Mutating a minibinder against a DUF2442 protein

The starting design is a 72-residue minibinder that lays two helices against a DUF2442 domain-containing protein from Oceanospirillaceae.

Target sequence: MKITLEQLIAGKVQRLFLRSFENSLYLTEVEMEEGRFTVCDASGLPLKFRNQLDAKKPFKGLRITDTWLLQESAYNEMIGMPSGRVEPLQVKLLNPDQDLS

Starting design: NHLSPAEITLILFKMISPVDRKIEKQWRRIGDEQDPELRRLRGEVAVLENMFDFYVEKHLEMVDRAARGEPQ

A model of the two together, with the target as the first chain:
Amino acid sequence: MKITLEQLIAGKVQRLFLRSFENSLYLTEVEMEEGRFTVCDASGLPLKFRNQLDAKKPFKGLRITDTWLLQESAYNEMIGMPSGRVEPLQVKLLNPDQDLS
Amino acid sequence: NHLSPAEITLILFKMISPVDRKIEKQWRRIGDEQDPELRRLRGEVAVLENMFDFYVEKHLEMVDRAARGEPQ
């Protein structure tokens, strides 16, 4: 599911996820009562960030209290395995309102 | 030989970045949205961004299926 920043309501975001690809690309996902959404621009393209600080900035002021890094690693995938995917590392982060620029 | 949706996503992001920098440089130099070179560069980014979105969606589908215990 997709959502824009303008559709987010302060206090309604249960969790923020920063999905990291090799620490060089960050996508953002939010968990709400309705489900889990990728945060996108008005055209439906996922927002793209190069670092964690920039990824958190748009979410300041939304009263988010639970924030996580999901660190993807293509190098942990085994070639020829049925799934072809390894679970990302999950690391607790400071919330956007707690993280000083 | 096989590239995962996540690997393709990252490759496309790395291809978009230099074109975005060229767009920024051209905009600073010309300052006209109707500039033919600026329009050409924006067209290149649009193609790459559509591909990027497609492979992000494929990757997130894989993540969602794995989280539910579903086979690929």
């Amino acid at each position: 599911m997709k959502i824009t920043l303008e559709q987010l309501i302060a206090g309604k975001v249960q969790r923020l996820f920063l999905r990291s690809f090799e620490n060089s690309l960050y996508l953002t996902e939010v968990e709400m009562e309705e489900g889990r959404f990728t945060v996108c621009d008005a055209s439906g393209l996922p927002l793209k960030f190069r670092n964690q600080l920039d990824a958190k900035k748009p979410f300041k002021g939304l009263r988010i209290t639970d924030t996580w890094l999901l660190q993807e690693s293509a190098y942990n995938e085994m070639i020829g395995m049925p799934s072809g995917r390894v679970e990302p590392l999950q690391v607790k982060l400071l919330n956007p309102d707690q993280d000083l620029s | 030989n096989h590239l995962s949706p996540a690997e393709i996503t990252l490759i496309l992001f790395k291809m978009i970045s230099p074109v975005d920098r060229k767009i920024e440089k051209q905009w600073r130099r010309i300052g006209d949205e109707q500039d033919p070179e600026l329009r050409r560069l924006r067209g290149e980014v649009a193609v790459l961004e559509n591909m990027f979105d497609f492979y992000v969606e494929k990757h997130l589908e894989m993540v969602d299926r794995a989280a539910r215990g579903e086979p690929q």

Helix 1 runs past the target's A74, F21, E22 and L25 to K48 and R50. Helix 2 shares part of that surface and also reaches the target's K2, R19, L27, L45, P46, E72 and R85. All structures and binding effects here are computed, and none is measured. Each step is compared with the reference, meaning the best design so far, and mutations are always in the binder.

Step 1. In helix 2, H59 rests against the target's F21 and hydrogen-bonds to its E72. What does H to F at position 59 do?

Prediction: Computed binding goes down, and H59 stays. The variant cannot be placed reliably, but phenylalanine is unable to form the hydrogen bond to E72, a plausible cause.

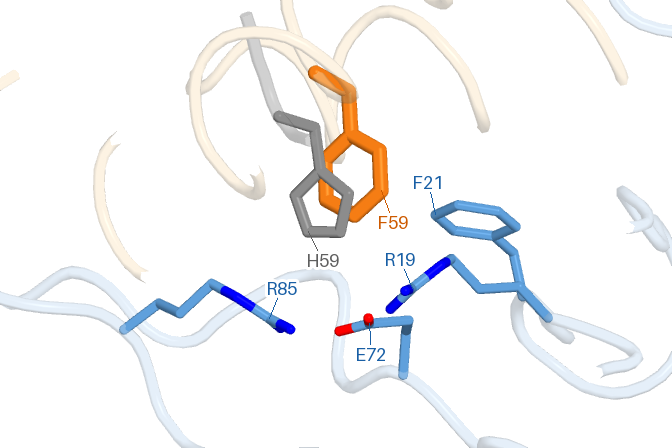
H to F at position 59, with the old side chain gray, the new one orange, and target residues R19, F21, E72 and R85 blue. The close-ups each come from a single predicted structure, whose polar contacts are dashed; the text follows the consensus of the predictions, so the two can differ.

Step 2. The small A6 of helix 1 also touches the target's F21. How does A to W at position 6 fare?

Prediction: Predicted binding is much weaker, so A6 is kept. No dependable bound arrangement emerges; tryptophan may be too large for the space.

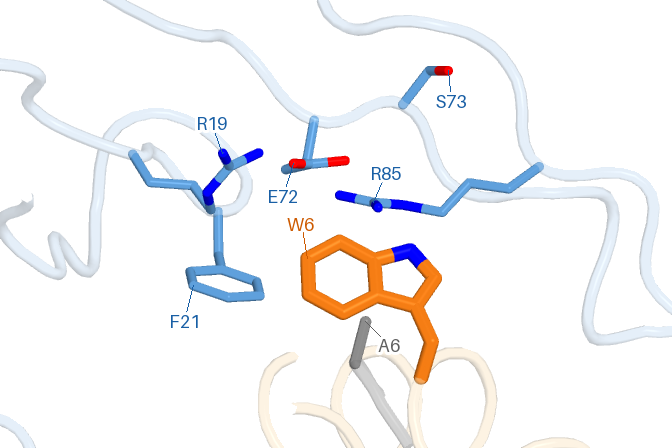
A to W at position 6, near target residues F21, E72 and S73.

Step 3. Neither P5 in helix 1 nor E70 in a binder loop has steady contact with the target. What follows from P to Y at position 5 together with E to L at position 70?

Prediction: Predicted affinity rises, and both mutations enter the reference. Neither new residue touches the target consistently, so contacts do not explain the gain, and neither mutation can be credited alone.

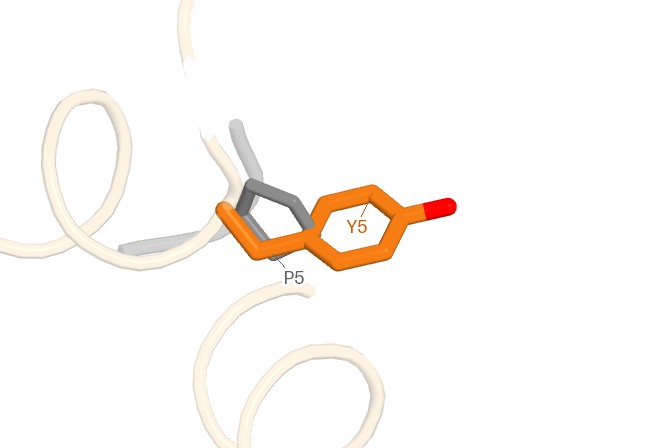
P to Y at position 5, with no target residue close enough to draw.

Step 4. D53 in helix 2 forms a salt bridge with the target's K2. What happens with D to S at position 53?

Prediction: The mutation is predicted to be advantageous and is carried forward. Serine only grazes the target's K2, G44, L45 and P46, while binder V56 gains contact with target P46, and binder M62 with target E77. A smaller, neutral side chain may let the helix settle in a way that outweighs the salt bridge.

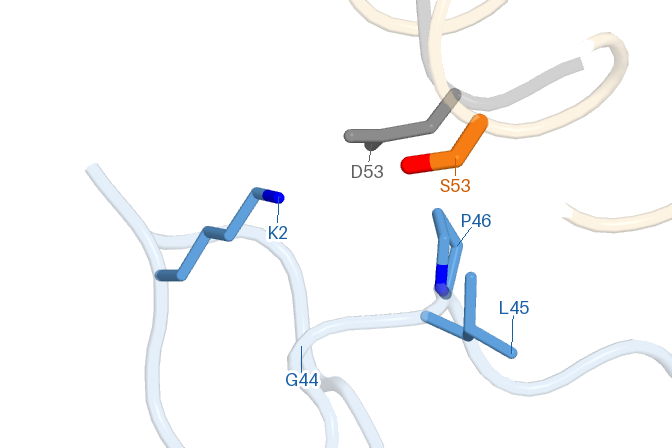
D to S at position 53, beside target residues K2, G44, L45 and P46.

Step 5. L10 in helix 1 lies against the target's E22 and L25. What is the effect of L to Y at position 10?

Prediction: Computed binding is about level, and the reference keeps leucine. Tyrosine retains both contacts, reaches the target's F21 and hydrogen-bonds to its S24. The ring appears to fit, but burying a hydroxyl may cost as much as the bond returns.

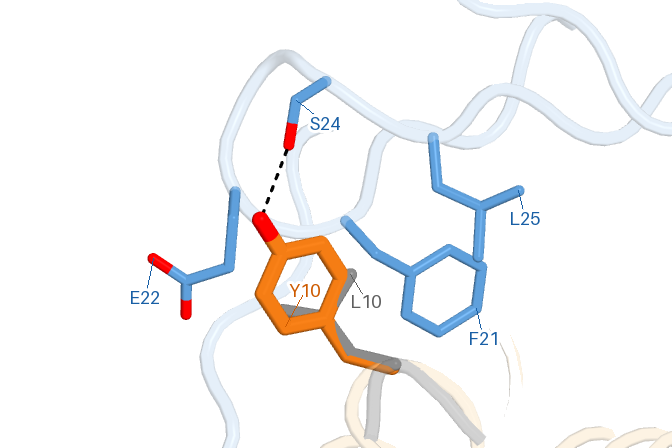
L to Y at position 10, among target residues F21, E22, S24 and L25.

Step 6. E7 in helix 1 sits against A74 and M78, in a helical part of the target. What comes of E to Y at position 7?

Prediction: Predicted affinity falls sharply, and E7 remains. The variant has no trustworthy placement. Although both neighbours are nonpolar, a rigid ring may fit less well than flexible glutamate.

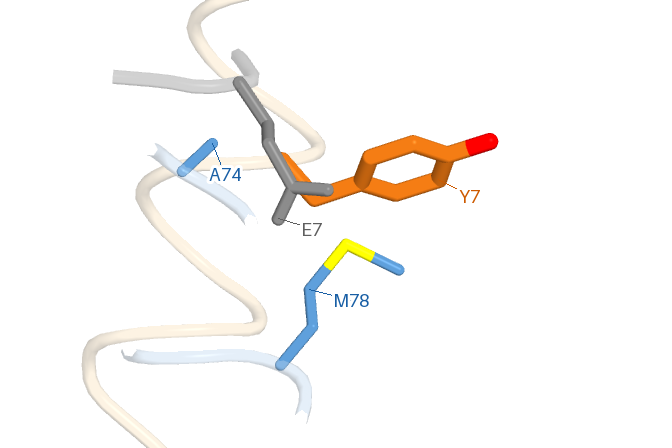
E to Y at position 7, laid onto the reference pose beside target residues A74 and M78.

Step 7. At that same contact with the target's A74 and M78, what about E to W at position 7?

Prediction: This is predicted to be very damaging and is dropped, with the bound geometry again uncertain. Both aromatic replacements add bulk and remove a negative charge, and either change could be responsible.

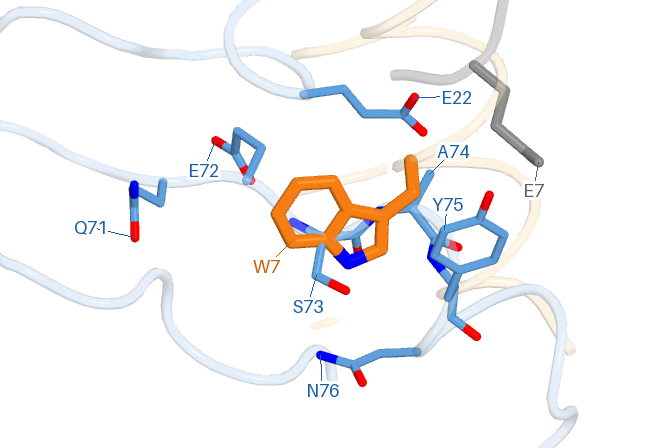
E to W at position 7, overlaid on the reference pose near target residues E22, S73, A74 and Y75.

Step 8. The binder's N1 brushes target M78, which its E7 contacts along with target A74. How do N to W at position 1 and E to H at position 7 fare together?

Prediction: Computed binding goes down steeply, and neither is kept. New contacts cannot be assigned. Losing glutamate fits the previous two results, though W1 may contribute.

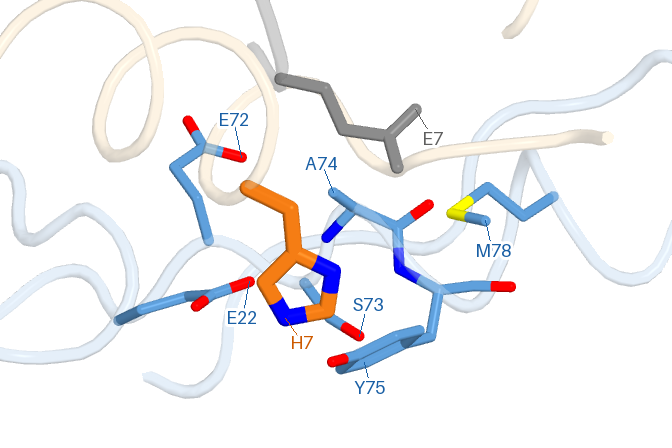
E to H at position 7, laid onto the reference pose near target residues E22, A74 and M78.

Step 9. M62 in helix 2 leans on the target's E77 and R85. What does M to Y at position 62 bring?

Prediction: It is predicted to be tolerated, with no clear gain, so M62 stays. Tyrosine holds both contacts and hydrogen-bonds to the backbone of target N76. Binder A66 gains target R85 while binder E7 loses target M78, and these shifts may cancel out.

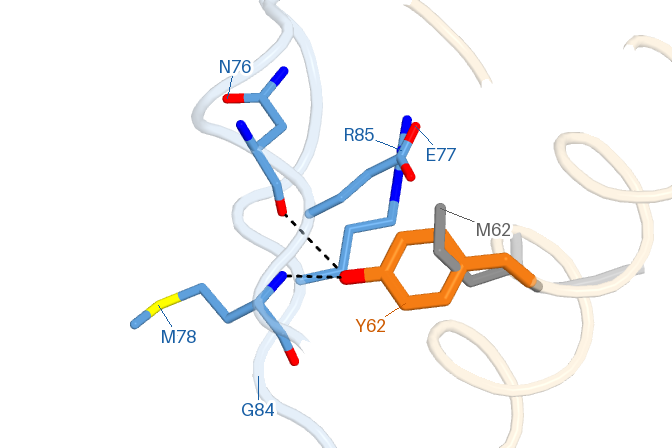
M to Y at position 62, with target residues N76, E77 and R85.

Step 10. Along helix 1, E7 meets the target's A74 and M78, and F13 covers its L25, K48 and R50. What results from E to L at position 7 plus F to V at position 13?

Prediction: Predicted binding is far weaker, and the pair is discarded. No reliable complex emerges. Valine probably cannot span the surface that phenylalanine covers, but replacing E7 could account for the loss by itself.

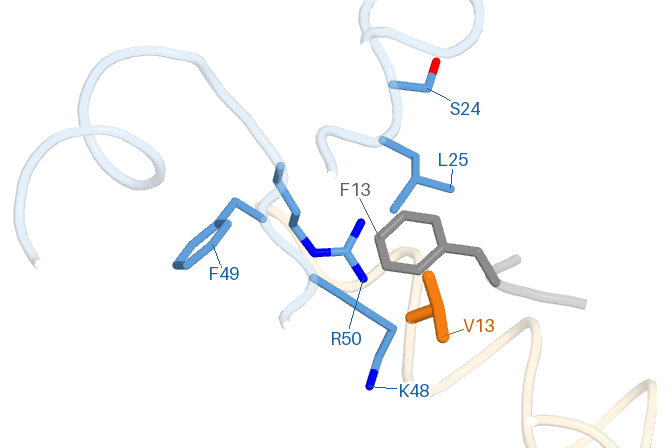
F to V at position 13, overlaid on the reference pose with target residues L25, K48 and R50.

Step 11. F52 in helix 2 presses on the target's L25 and K48. Where does F to I at position 52 lead?

Prediction: There is a large fall in predicted affinity, so F52 is retained. Isoleucine touches K48 but not L25, suggesting that the ring's reach matters. Binder E7 also loses target M78. A new salt bridge from binder K14 to target E22 does not compensate, nor does separating the positive charges of binder R21 and target R50.

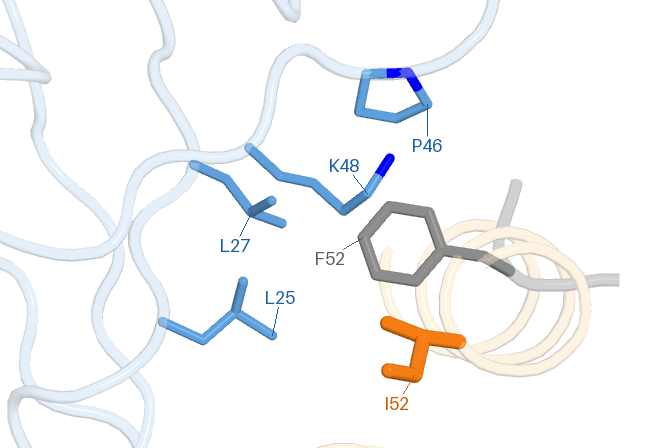
F to I at position 52, facing target residues L25, L27, P46 and K48.

Step 12. L60 in helix 2 contacts R19 on a target strand. What happens with L to Y at position 60?

Prediction: Predicted affinity is essentially unchanged, and the reference stands. Tyrosine keeps R19, extends to the target's L27 and E29, and hydrogen-bonds to E29. Elsewhere, binder I16 and A66 gain contacts while binder E7 and M62 lose some, so the interface may simply be trading one fit for another.

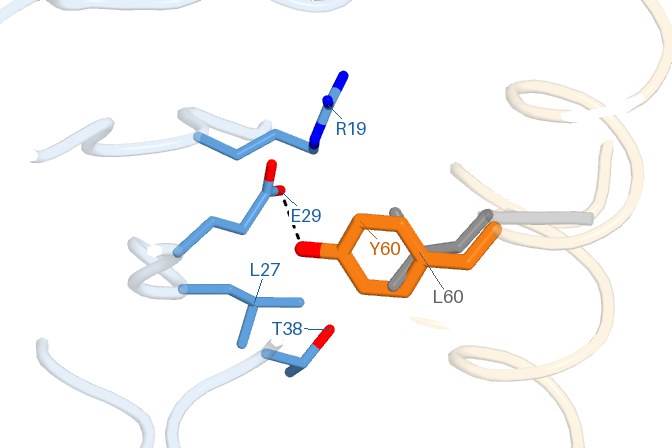
L to Y at position 60, with target residues R19, L27, E29 and T38.

Step 13. S4, in the loop before helix 1, touches the target's E77. How does S to K at position 4 fare?

Prediction: Computed binding holds about steady, and S4 stays. Despite the negative charge nearby, lysine makes no lasting target contact, perhaps because it remains in solvent.

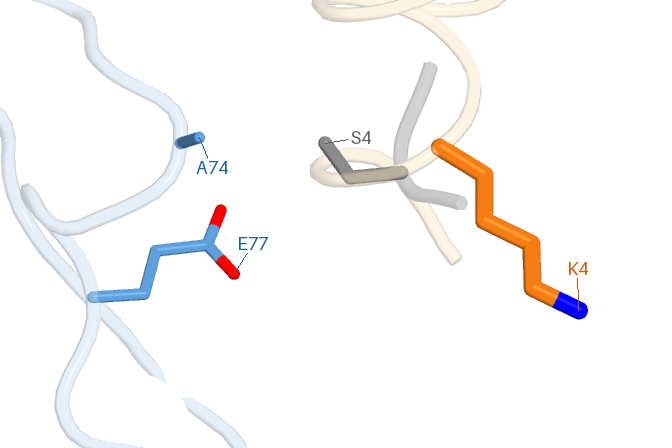
S to K at position 4, near target residues A74 and E77.

Step 14. Binder N1 lightly touches target M78, and binder Y5 now skims target E77. What follows from N to S at position 1 with Y to K at position 5?

Prediction: The pair is predicted to be highly damaging and is not adopted. The variant's placement is uncertain, and such faint original contacts neither explain the loss nor show which mutation causes it.

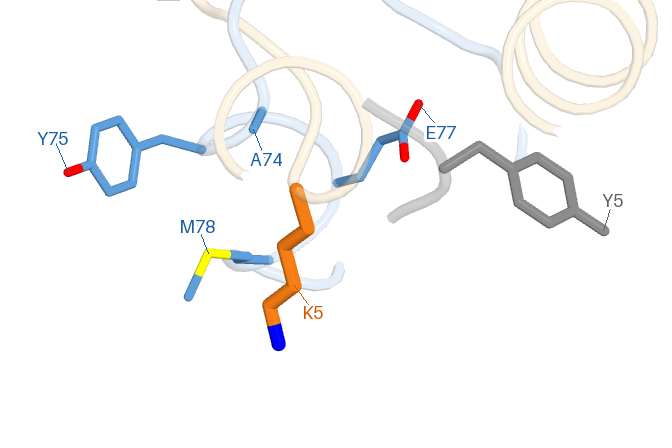
Y to K at position 5, laid onto the reference pose near target residues A74, Y75, E77 and M78.

Step 15. Binder A6 still rests on the target's F21. What does A to T at position 6 do?

Prediction: Computed binding goes down a long way, and alanine remains. Yet threonine keeps F21, touches target S73 and hydrogen-bonds to target E77. Other contacts form too, though binder E7 loses target M78. The contacts do not explain the drop; together with the tryptophan result, it suggests that this site favors a very small side chain.

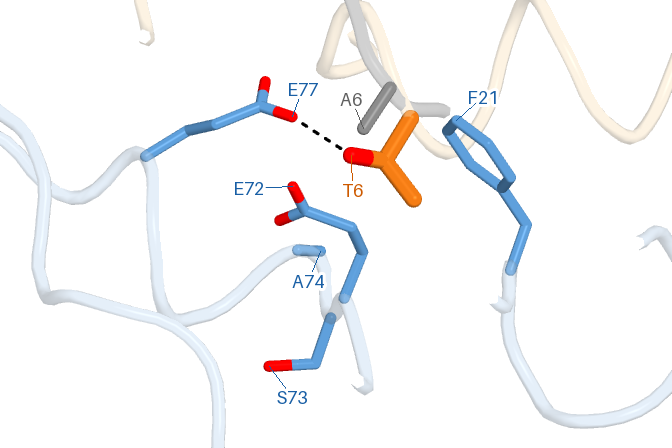
A to T at position 6, among target residues F21, S73 and E77.

Step 16. With binder L10 lying on the target's E22 and L25, what is the effect of L to A at position 10?

Prediction: Predicted binding is much weaker, so L10 is kept. The variant finds no convincing pose. Since tyrosine is tolerated here, alanine probably leaves too much space unfilled.

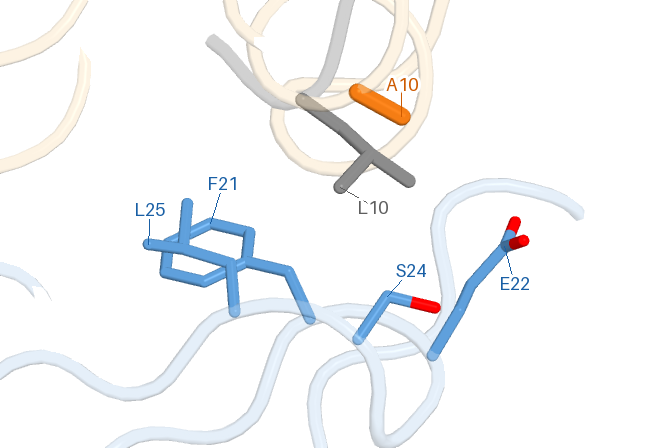
L to A at position 10, overlaid on the reference pose with target residues F21, E22, S24 and L25.

Step 17. E57 in helix 2, salt-bridged to the target's K2 in the starting design, now only brushes it. What comes of E to L at position 57?

Prediction: Predicted affinity falls heavily, and E57 stays. The new contacts are unresolved. Attraction to K2 may matter even at a distance, though the light contact alone does not explain so large an effect.

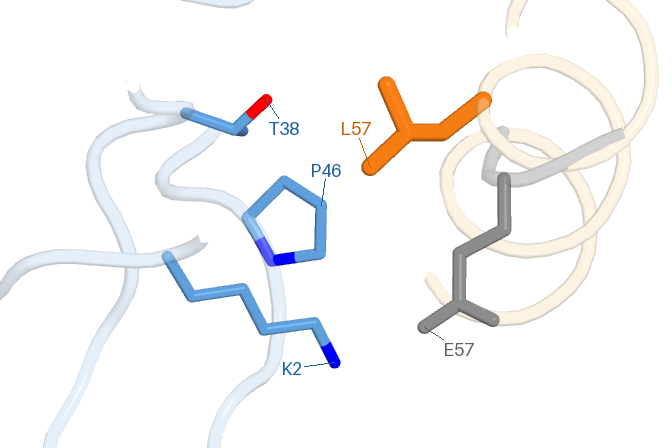
E to L at position 57, laid onto the reference pose near target residues K2, T38 and P46.

Step 18. S17 in helix 1 hydrogen-bonds to R50 in a target loop. What results from S to W at position 17?

Prediction: Predicted binding is stronger, and W17 joins the reference. Tryptophan lies against R50, possibly in a cation–π interaction, and binder R21 no longer sits near that like charge. Binder L10, I16 and A66 gain contact with target S24, K48 and R85 respectively, while binder E7 loses target M78. Several of these shifts also occur in steps with no gain, making the ring the likelier cause.

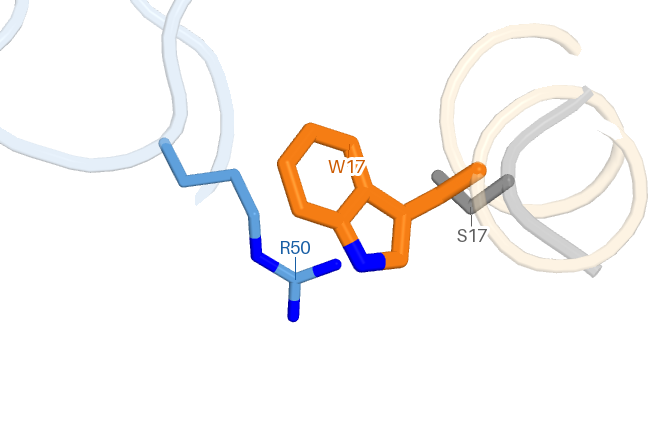
S to W at position 17, beside target residue R50.

The best design carries P to Y at position 5, S to W at position 17, D to S at position 53 and E to L at position 70. Its predicted binding is far stronger than that of the starting design, and its interface is modelled with confidence.

Final design: NHLSYAEITLILFKMIWPVDRKIEKQWRRIGDEQDPELRRLRGEVAVLENMFSFYVEKHLEMVDRAARGLPQ

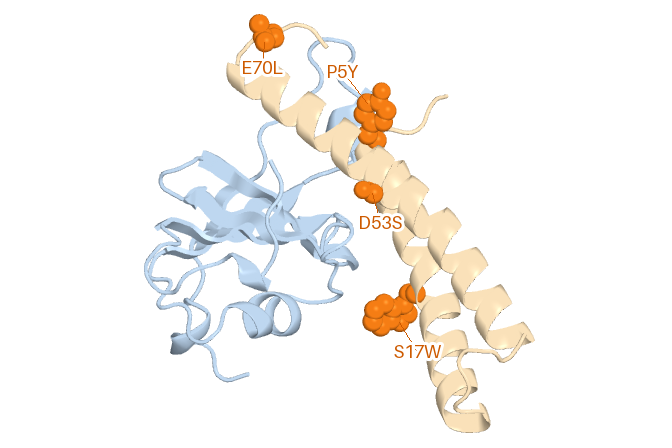
The final complex, with the target pale blue, the binder pale orange and the side chains that differ from the start as orange spheres.

What does this target want from a binder? The predictions favor substantial nonpolar side chains over the target's L25, K48 and R50 region: leucine or tyrosine at binder position 10, phenylalanine at 52 and tryptophan at 17. Binder F13 covers the same patch, though it is never changed alone. Around this core they favor alanine at 6, glutamate at 7 and 57, serine over aspartate at 53, and a hydrogen-bonding histidine at 59. The binder's Y5 and L70 are favored as a pair, for unclear reasons.

Lysine at 4 and tyrosine at 60 or 62 are accepted without predicted benefit, so extra contacts alone are a poor guide. The predictions argue against enlarging position 6, shrinking 10 or 52, and exchanging the polar side chains at 7, 57 and 59 for more hydrophobic ones.